Engineer: What surface does this nanobody cover? The target is a cysteine proteinase inhibitor from Chenopodioideae, possibly a single domain of it.

Target sequence: MRRRSICSAQPTKNLGGLQPVEPTNPKIQEIAAWAVEEHNKEQGTCLEYEKVLKAEQQVVAGMMYYIELEAANGCLMNKYFAKVFDQSWTQTRKLEEFKCMRQDNERIAIAN

Starting nanobody: QVQLQESGGGLVQAGGSLRLSCAASRSLSEFLAMNWYRQPPGMQRELVATILSNGKPFYADSVKGRFTISRDRARNTVYLQMNSLKPEDTGVYYCNARRRTGGSGYGPEYWGQGTQVTVSS

Predicted starting complex, target first:
Amino acid sequence: MRRRSICSAQPTKNLGGLQPVEPTNPKIQEIAAWAVEEHNKEQGTCLEYEKVLKAEQQVVAGMMYYIELEAANGCLMNKYFAKVFDQSWTQTRKLEEFKCMRQDNERIAIAN
Amino acid sequence: QVQLQESGGGLVQAGGSLRLSCAASRSLSEFLAMNWYRQPPGMQRELVATILSNGKPFYADSVKGRFTISRDRARNTVYLQMNSLKPEDTGVYYCNARRRTGGSGYGPEYWGQGTQVTVSS
């Protein structure tokens, strides 16, 4: 998997074609909020989207978004990773991955 | 169906203010987010501001600090207060929203007809 990518120079920014996006970017915010809602629908959960911590995007046949976000699970704020495919011209969007980060079973198990 | 109707555009001098309105024919609760886009003359349409269903607003860098998006859920209306307007803010402003679906997947997207904003120097 090691991409020797087009980074013939020292452009680690181009490794794999990932480009950072500001967390406050309005498109990223909409994608993140959607990802939380989609996850809730798929898993029967009630997470409440809070904010983006970090985001990257990658041009594919459309756009792939890689988002670290926070969402509330009841009174607990947890960190999540979401991978979202978005293809606007076919009105297609798919939640490729959604998982709890460092606050997996440890944080949840500690809640009394 | 969903209809989005913009109003409030017009001609204004640089440094002036305008408030755009977008009336939705459905409850705002049916949308994940409500957006304002603009299309400057001869350019591509660009996202200007978003208000999420939880009420949080987000802005493009070019308008941050000058524009404010807000909503009135009782009137199913979203606003864009534009202050300190500059000639580069000239363009057609569009209201946009994506309707939630009951199941998994991507809901339909709706656009208003647009309202012209012209900022003279």

Analyst: It covers one face of a target helix, from P26 to K41, and neighboring strand residues around Y49 and R93. Binder L32 in CDR1 lies against the helix, framework L47 and CDR2 gather near its beginning, and CDR3 reaches its far end. Numbering is sequential along each chain, without an antibody scheme. All structures and binding outcomes here are computed, and none has been checked by experiment. Each variant is compared with the template, the best design so far.

Engineer: Will the target be bound less tightly after G105→Y in CDR3?

Analyst: Yes, far less tightly, by prediction. The glycine backbone hydrogen-bonds to target W34 and E38, whereas the tyrosine variant has no reliable docked arrangement. This loop conformation may have no room for a ring, though without a dependable structure that is only an inference.

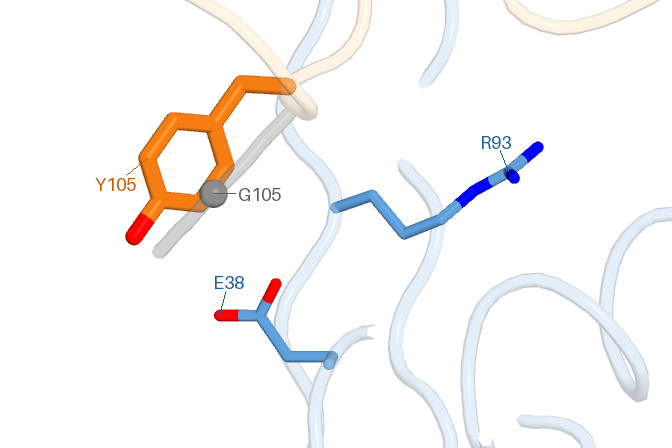
G105→Y near target E38 and R93, with the old side chain gray, the new one orange and target residues blue. Dashes in these pictures mark polar contacts in a single prediction; the text follows the consensus of the predictions, so the two can differ.

Engineer: Does Y59→V, in CDR2, render the binder less effective?

Analyst: No, it is predicted to be more effective. Both side chains only graze target T24 and P26, so the contacts don't explain the gain. An indirect effect is possible, since the adjacent binder F58 rests against those same residues. V59 enters the template.

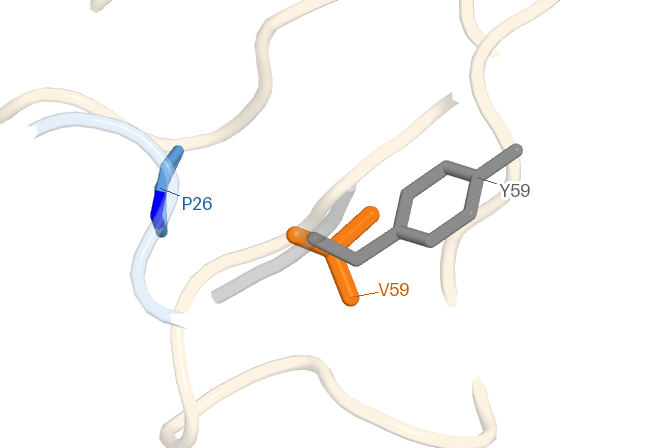
Y59→V beside target P26.

Engineer: Is binding preserved in the T50→K variant?

Analyst: No, predicted binding is sharply reduced. Binder T50, in CDR2, sits against target P26, and with lysine the complex cannot be modelled with confidence. A long, charged side chain probably fits poorly where a compact one meets a proline ring, even with target E30 nearby.

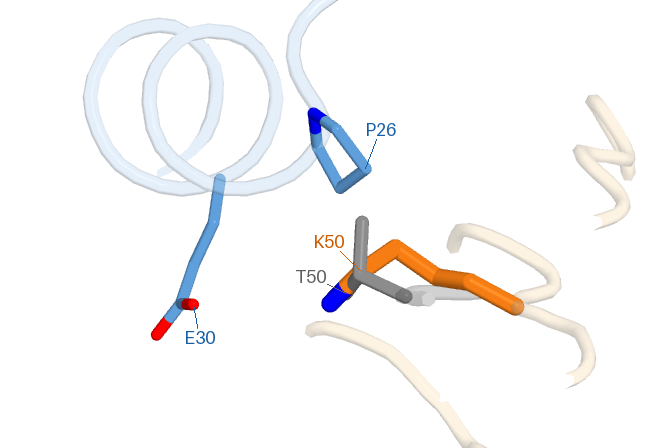
T50→K with target P26 and E30.

Engineer: Does the nanobody bind better with S104→K in CDR3?

Analyst: No, the prediction is about the same. Lysine could in principle pair with target E38, but it just brushes that residue, as serine does. A hydrogen bond from binder Y106 to target R93 disappears without evident cost. The template keeps serine.

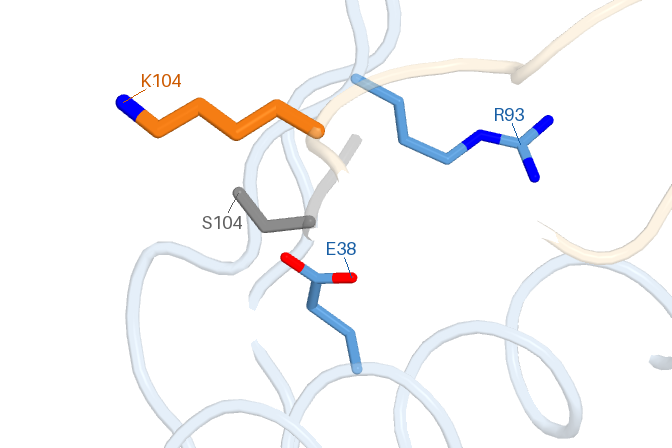
S104→K with target E38 and R93.

Engineer: Determine whether binding rises after G107→A, also in CDR3.

Analyst: Yes, computed binding rises. Glycine has no persistent contact, while alanine lies against target R93 and forms a backbone-to-backbone hydrogen bond with target Q91. Binder R98 also settles against R93 and nears target K27, and binder L52 gains contact with target E30.

The loop trades partners in the process, losing hydrogen bonds from binder G103, G105 and Y106 to target K41, E38 and R93, respectively. Alanine restricts the backbone more than glycine does, which may favor a conformation paired with the target strand. A107 is carried forward.

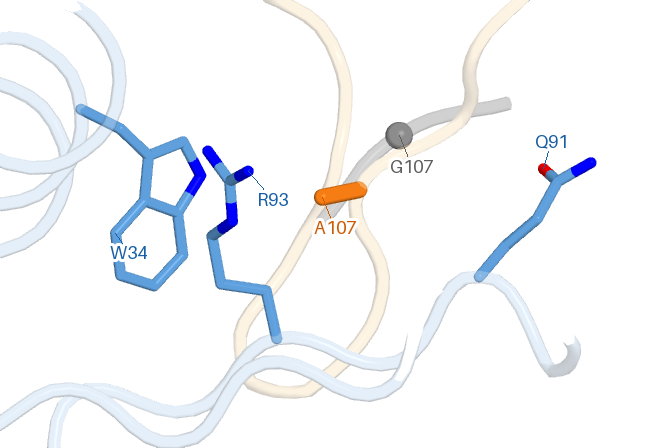
G107→A with target W34, Q91 and R93, the old binder overlaid on the new pose.

Engineer: Will the target be held less tightly after V59→I?

Analyst: Yes, less tightly in the prediction. Isoleucine skims target P26 but no longer T24, and binder L52 loses its contact with target E30. Valine outperforms both larger residues tried here, so compactness may matter, although such faint contacts say little about why.

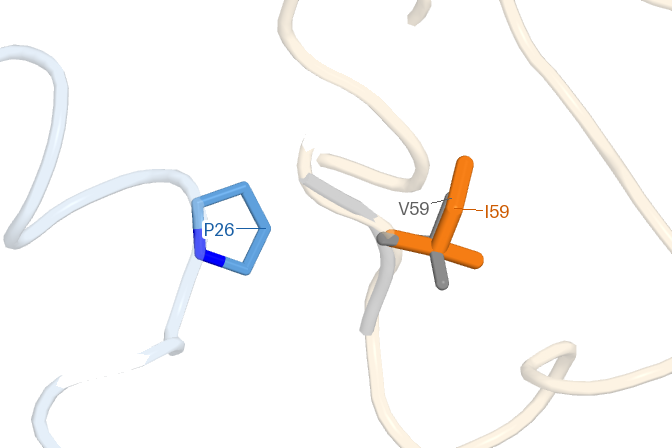
V59→I beside target P26.

Engineer: Does G105→W make the binder less effective?

Analyst: Yes, it is modelled as less effective. In this template the G105 backbone hydrogen-bonds to the backbone of target R93. Tryptophan keeps that bond and adds contact with target K94, but binder L52 comes away from target E30. As with tyrosine on the starting design, aromatic bulk here may disturb how the rest of the binder sits.

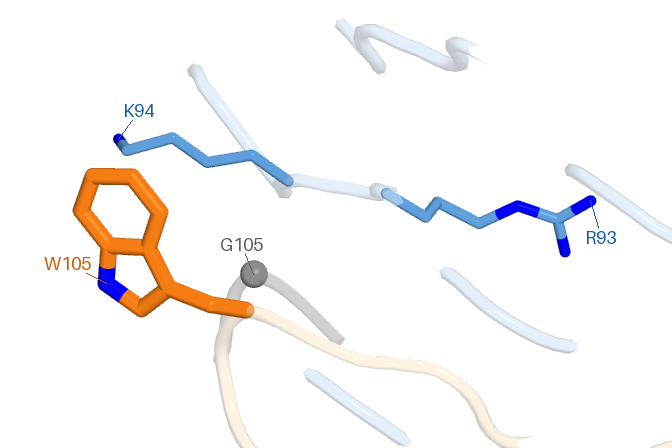
G105→W with target R93 and K94.

Engineer: Is binding preserved when CDR3 carries R98→G?

Analyst: No, it is predicted to be reduced. Binder R98 lies close to the positive target residues K27 and R93, which might seem unfavorable, but it also forms a salt bridge with target E30 and rests against R93. Glycine makes no lasting contact. Binder L52 loses E30 too, while binder R100 gains packing against target E37. The arginine's bridge and reach appear to outweigh any repulsion.

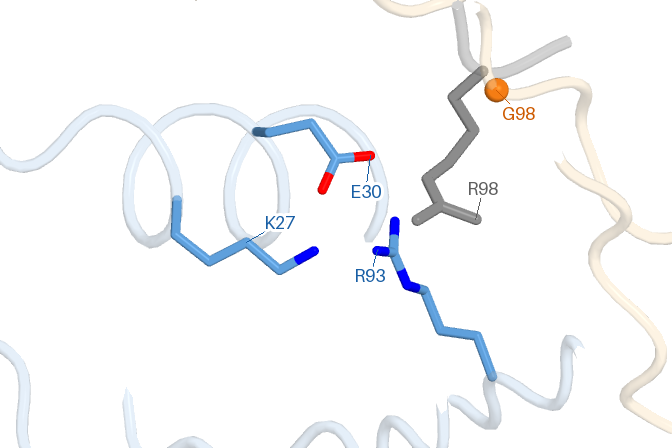
R98→G with target K27, E30 and R93.

Engineer: Does the binder do better with T101→S in CDR3?

Analyst: Yes, it is expected to bind better. In the current template, threonine makes only glancing contact with target K41. Serine nestles against target W34 and E38, hydrogen-bonds to E38, and uses its backbone to bond with E37 and K41. Binder R98 gives up its packing against target R93.

Removing the methyl group while keeping the hydroxyl plausibly lets the loop sit closer to the helix. S101 joins the template.

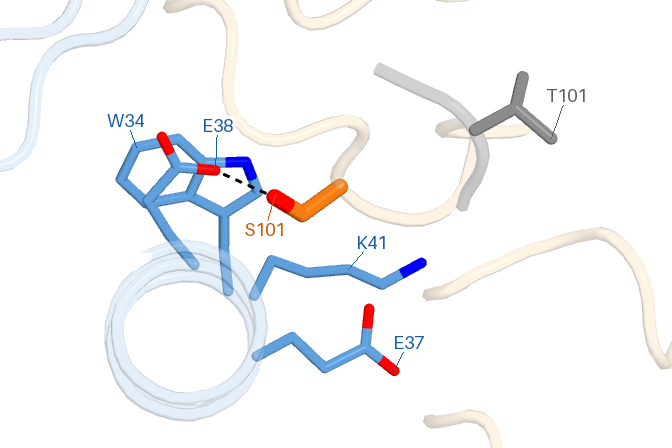
T101→S with target W34, E37, E38 and K41, the old binder overlaid on the new pose.

Engineer: Determine whether binding rises after N54→R in CDR2.

Analyst: No, predicted binding stays flat. Asparagine grazes target Y49, and arginine instead grazes target E48 without forming a salt bridge. At the rim of the interface, water probably competes well for both charges. N54 stays.

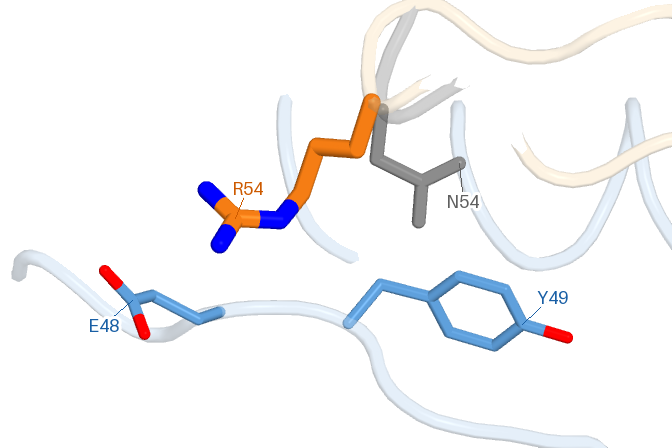
N54→R with target E48 and Y49.

Engineer: Will the target be bound less tightly after G102→T in CDR3?

Analyst: No, about equally tightly, as computed. Glycine lightly touches target E38, and threonine adds a similarly faint touch on K41, while binder S101 loses its packing against target W34. The position seems to have space for a small side chain, but threonine offers no advantage and is not kept.

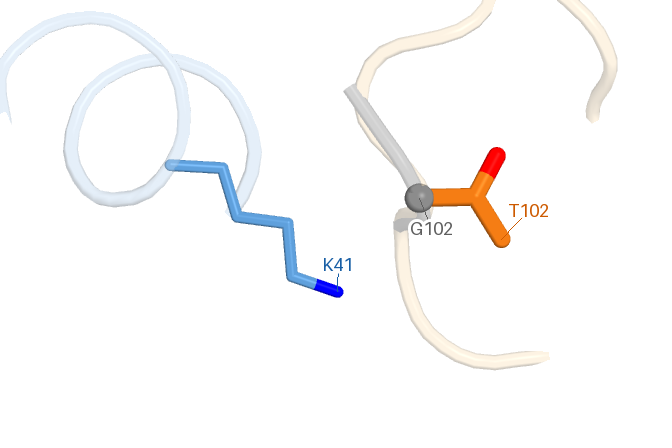
G102→T near target K41.

Engineer: Does R98→Y leave the binder less effective?

Analyst: Yes, far less effective in the model. Tyrosine still lies against target E30 but cannot form the salt bridge, and the nanobody shifts on the target. Binder L47, T50 and L52 lose their packing against target K27, P26 and A33, respectively. New contacts from binder Y37, N54 and K56 to target P26, Y49 and E50 do not compensate.

Both replacements for R98 remove the positive charge and both fare worse, suggesting that the bridge to E30 helps position the binder.

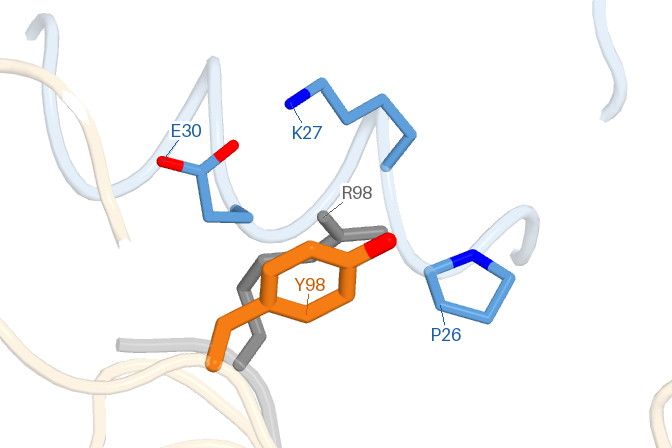
R98→Y with target P26, K27 and E30, the old binder overlaid on the new pose.

Engineer: Is binding preserved with S53→V in CDR2?

Analyst: Yes, the prediction has it essentially preserved. Either residue sits at the fringe of target E37, so swapping a hydroxyl for a nonpolar branch changes little locally. Binder S101 loses its packing against target W34 and its backbone bond to K41, with no clear penalty. The template is unchanged.

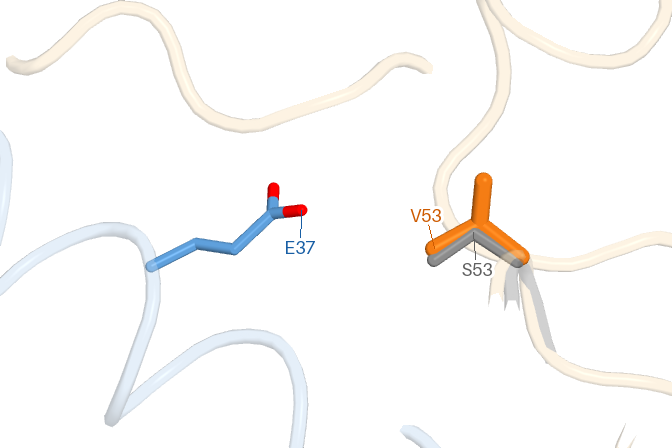
S53→V near target E37.

Engineer: Does the nanobody bind better with G102→D?

Analyst: Yes, predicted binding is better, though the contacts don't account for it. Aspartate has only marginal contact with target E38, as glycine does, and binder S101 loses its backbone bond to target K41. No new salt bridge appears. Since threonine makes no difference here, aspartate's charge or backbone preferences might be responsible, but that is conjecture. D102 goes into the template.

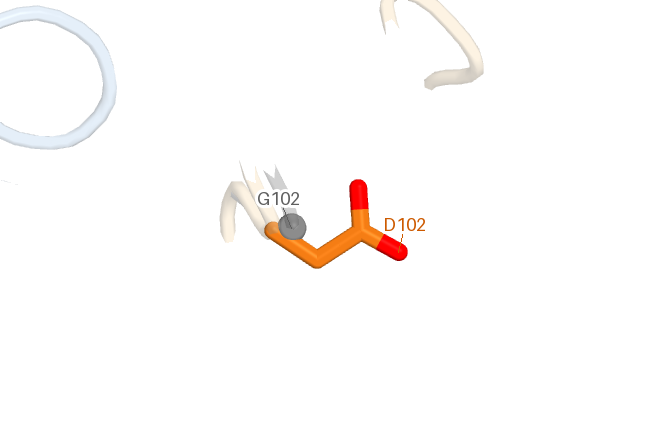
G102→D, with no target residue near enough to be drawn.

Engineer: Determine whether binding rises after G105→E.

Analyst: No, it stays flat in the prediction. Glutamate retains the backbone bond with target R93 and lies against target K94, forming a salt bridge. Binder S104 also gains a backbone bond to target E38. Against that, binder D102 comes close to the like-charged E38, and binder E109 loses its backbone bond to target Q91.

These changes may cancel. In this template, then, position 105 can accept a flexible acid, although both aromatics do poorly on earlier templates. G105 stays.

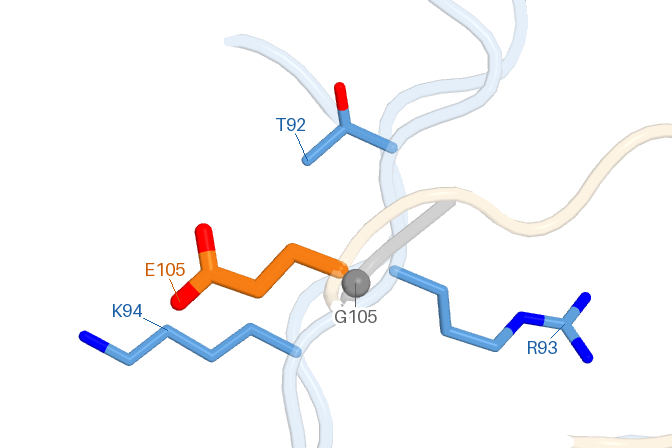
G105→E with target T92, R93 and K94.

Engineer: Will the target be held less tightly after S101→E?

Analyst: Yes, far less tightly, the model indicates. Serine fits against target W34, E37 and E38 and hydrogen-bonds to the two glutamates. The substitution loses all of this, leaving a faint contact with target K41. Binder G103 loses its backbone bond to E38, and binder R98 exchanges packing on target E30 for R93.

A longer, negative side chain is probably both crowded and repelled here. That fits with serine also outperforming the bulkier threonine.

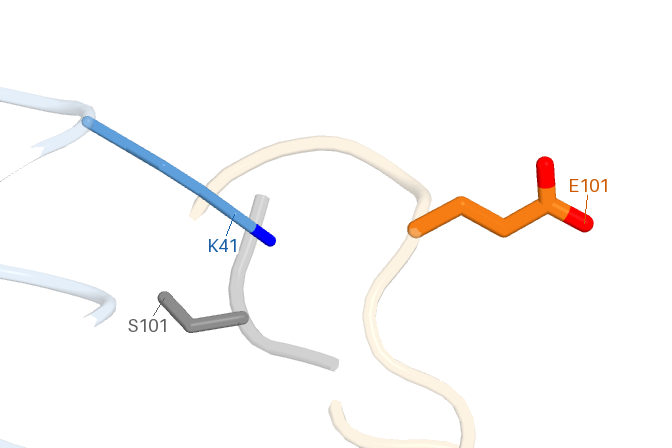
S101→E near target K41, the old binder overlaid on the new pose.

Engineer: Does Y106→L in CDR3 render the binder less effective?

Analyst: No, it is predicted to be about equally effective. Tyrosine rests against target Q91, while leucine only brushes T90, Q91 and T92. The ring seems dispensable, perhaps because neighboring backbone bonds hold this stretch to the target. The template retains Y106.

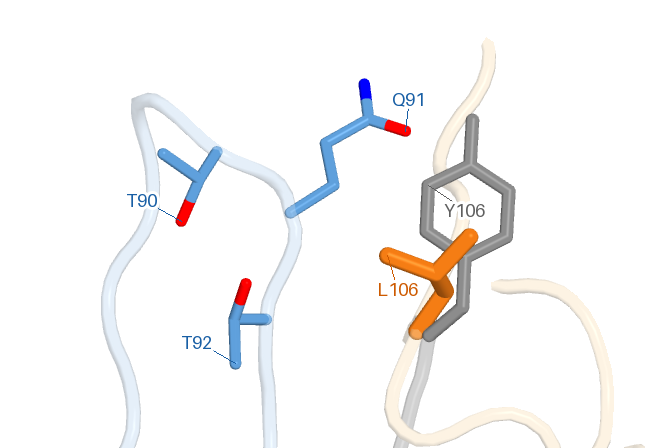
Y106→L with target T90, Q91 and T92.

Engineer: Which design comes out best overall?

Analyst: The one carrying Y59→V, G107→A, T101→S and G102→D. Its modelled interface is confident, and its predicted binding is far better than that of the starting nanobody.

Final nanobody: QVQLQESGGGLVQAGGSLRLSCAASRSLSEFLAMNWYRQPPGMQRELVATILSNGKPFVADSVKGRFTISRDRARNTVYLQMNSLKPEDTGVYYCNARRRSDGSGYAPEYWGQGTQVTVSS

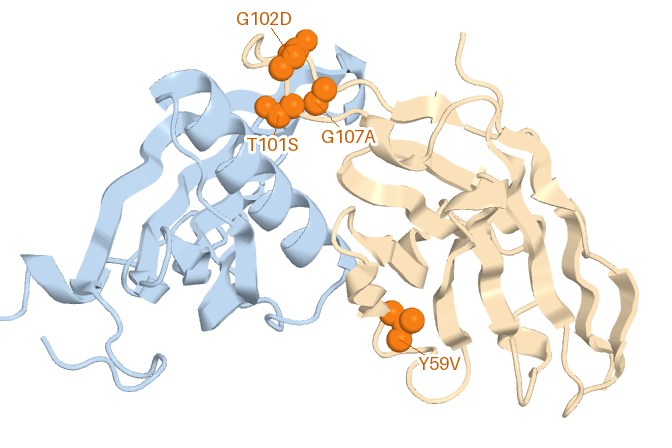
The whole final complex, with the target pale blue, the binder pale orange and side chains that differ from the start as orange spheres.

Engineer: What does this target want from a binder?

Analyst: The predictions favor nonpolar packing along the helix, with charged partners for its acidic surroundings. Binder L32, L47, L52 and F58 cover the target surface around P26, Q29, A33 and W34, while binder K56 and R100 form salt bridges to target E50 and E37. None of these binder positions is varied, so their importance is inferred from the structure.

The variants support a compact threonine at binder position 50 against target P26, arginine at 98 to pair with target E30, and a small hydroxyl at 101 beside target E37 and E38. Alanine at 107 suits backbone pairing with target Q91. Valine at 59 and aspartate at 102 are also favored, for reasons the contacts leave open.

Binder positions 53, 54, 104 and 106 tolerate the substitutions tried, and an added charge facing an opposite one brings no automatic gain. The predictions argue against lysine at 50, larger residues at 59, removing the arginine at 98, glutamate at 101 and aromatic bulk at 105.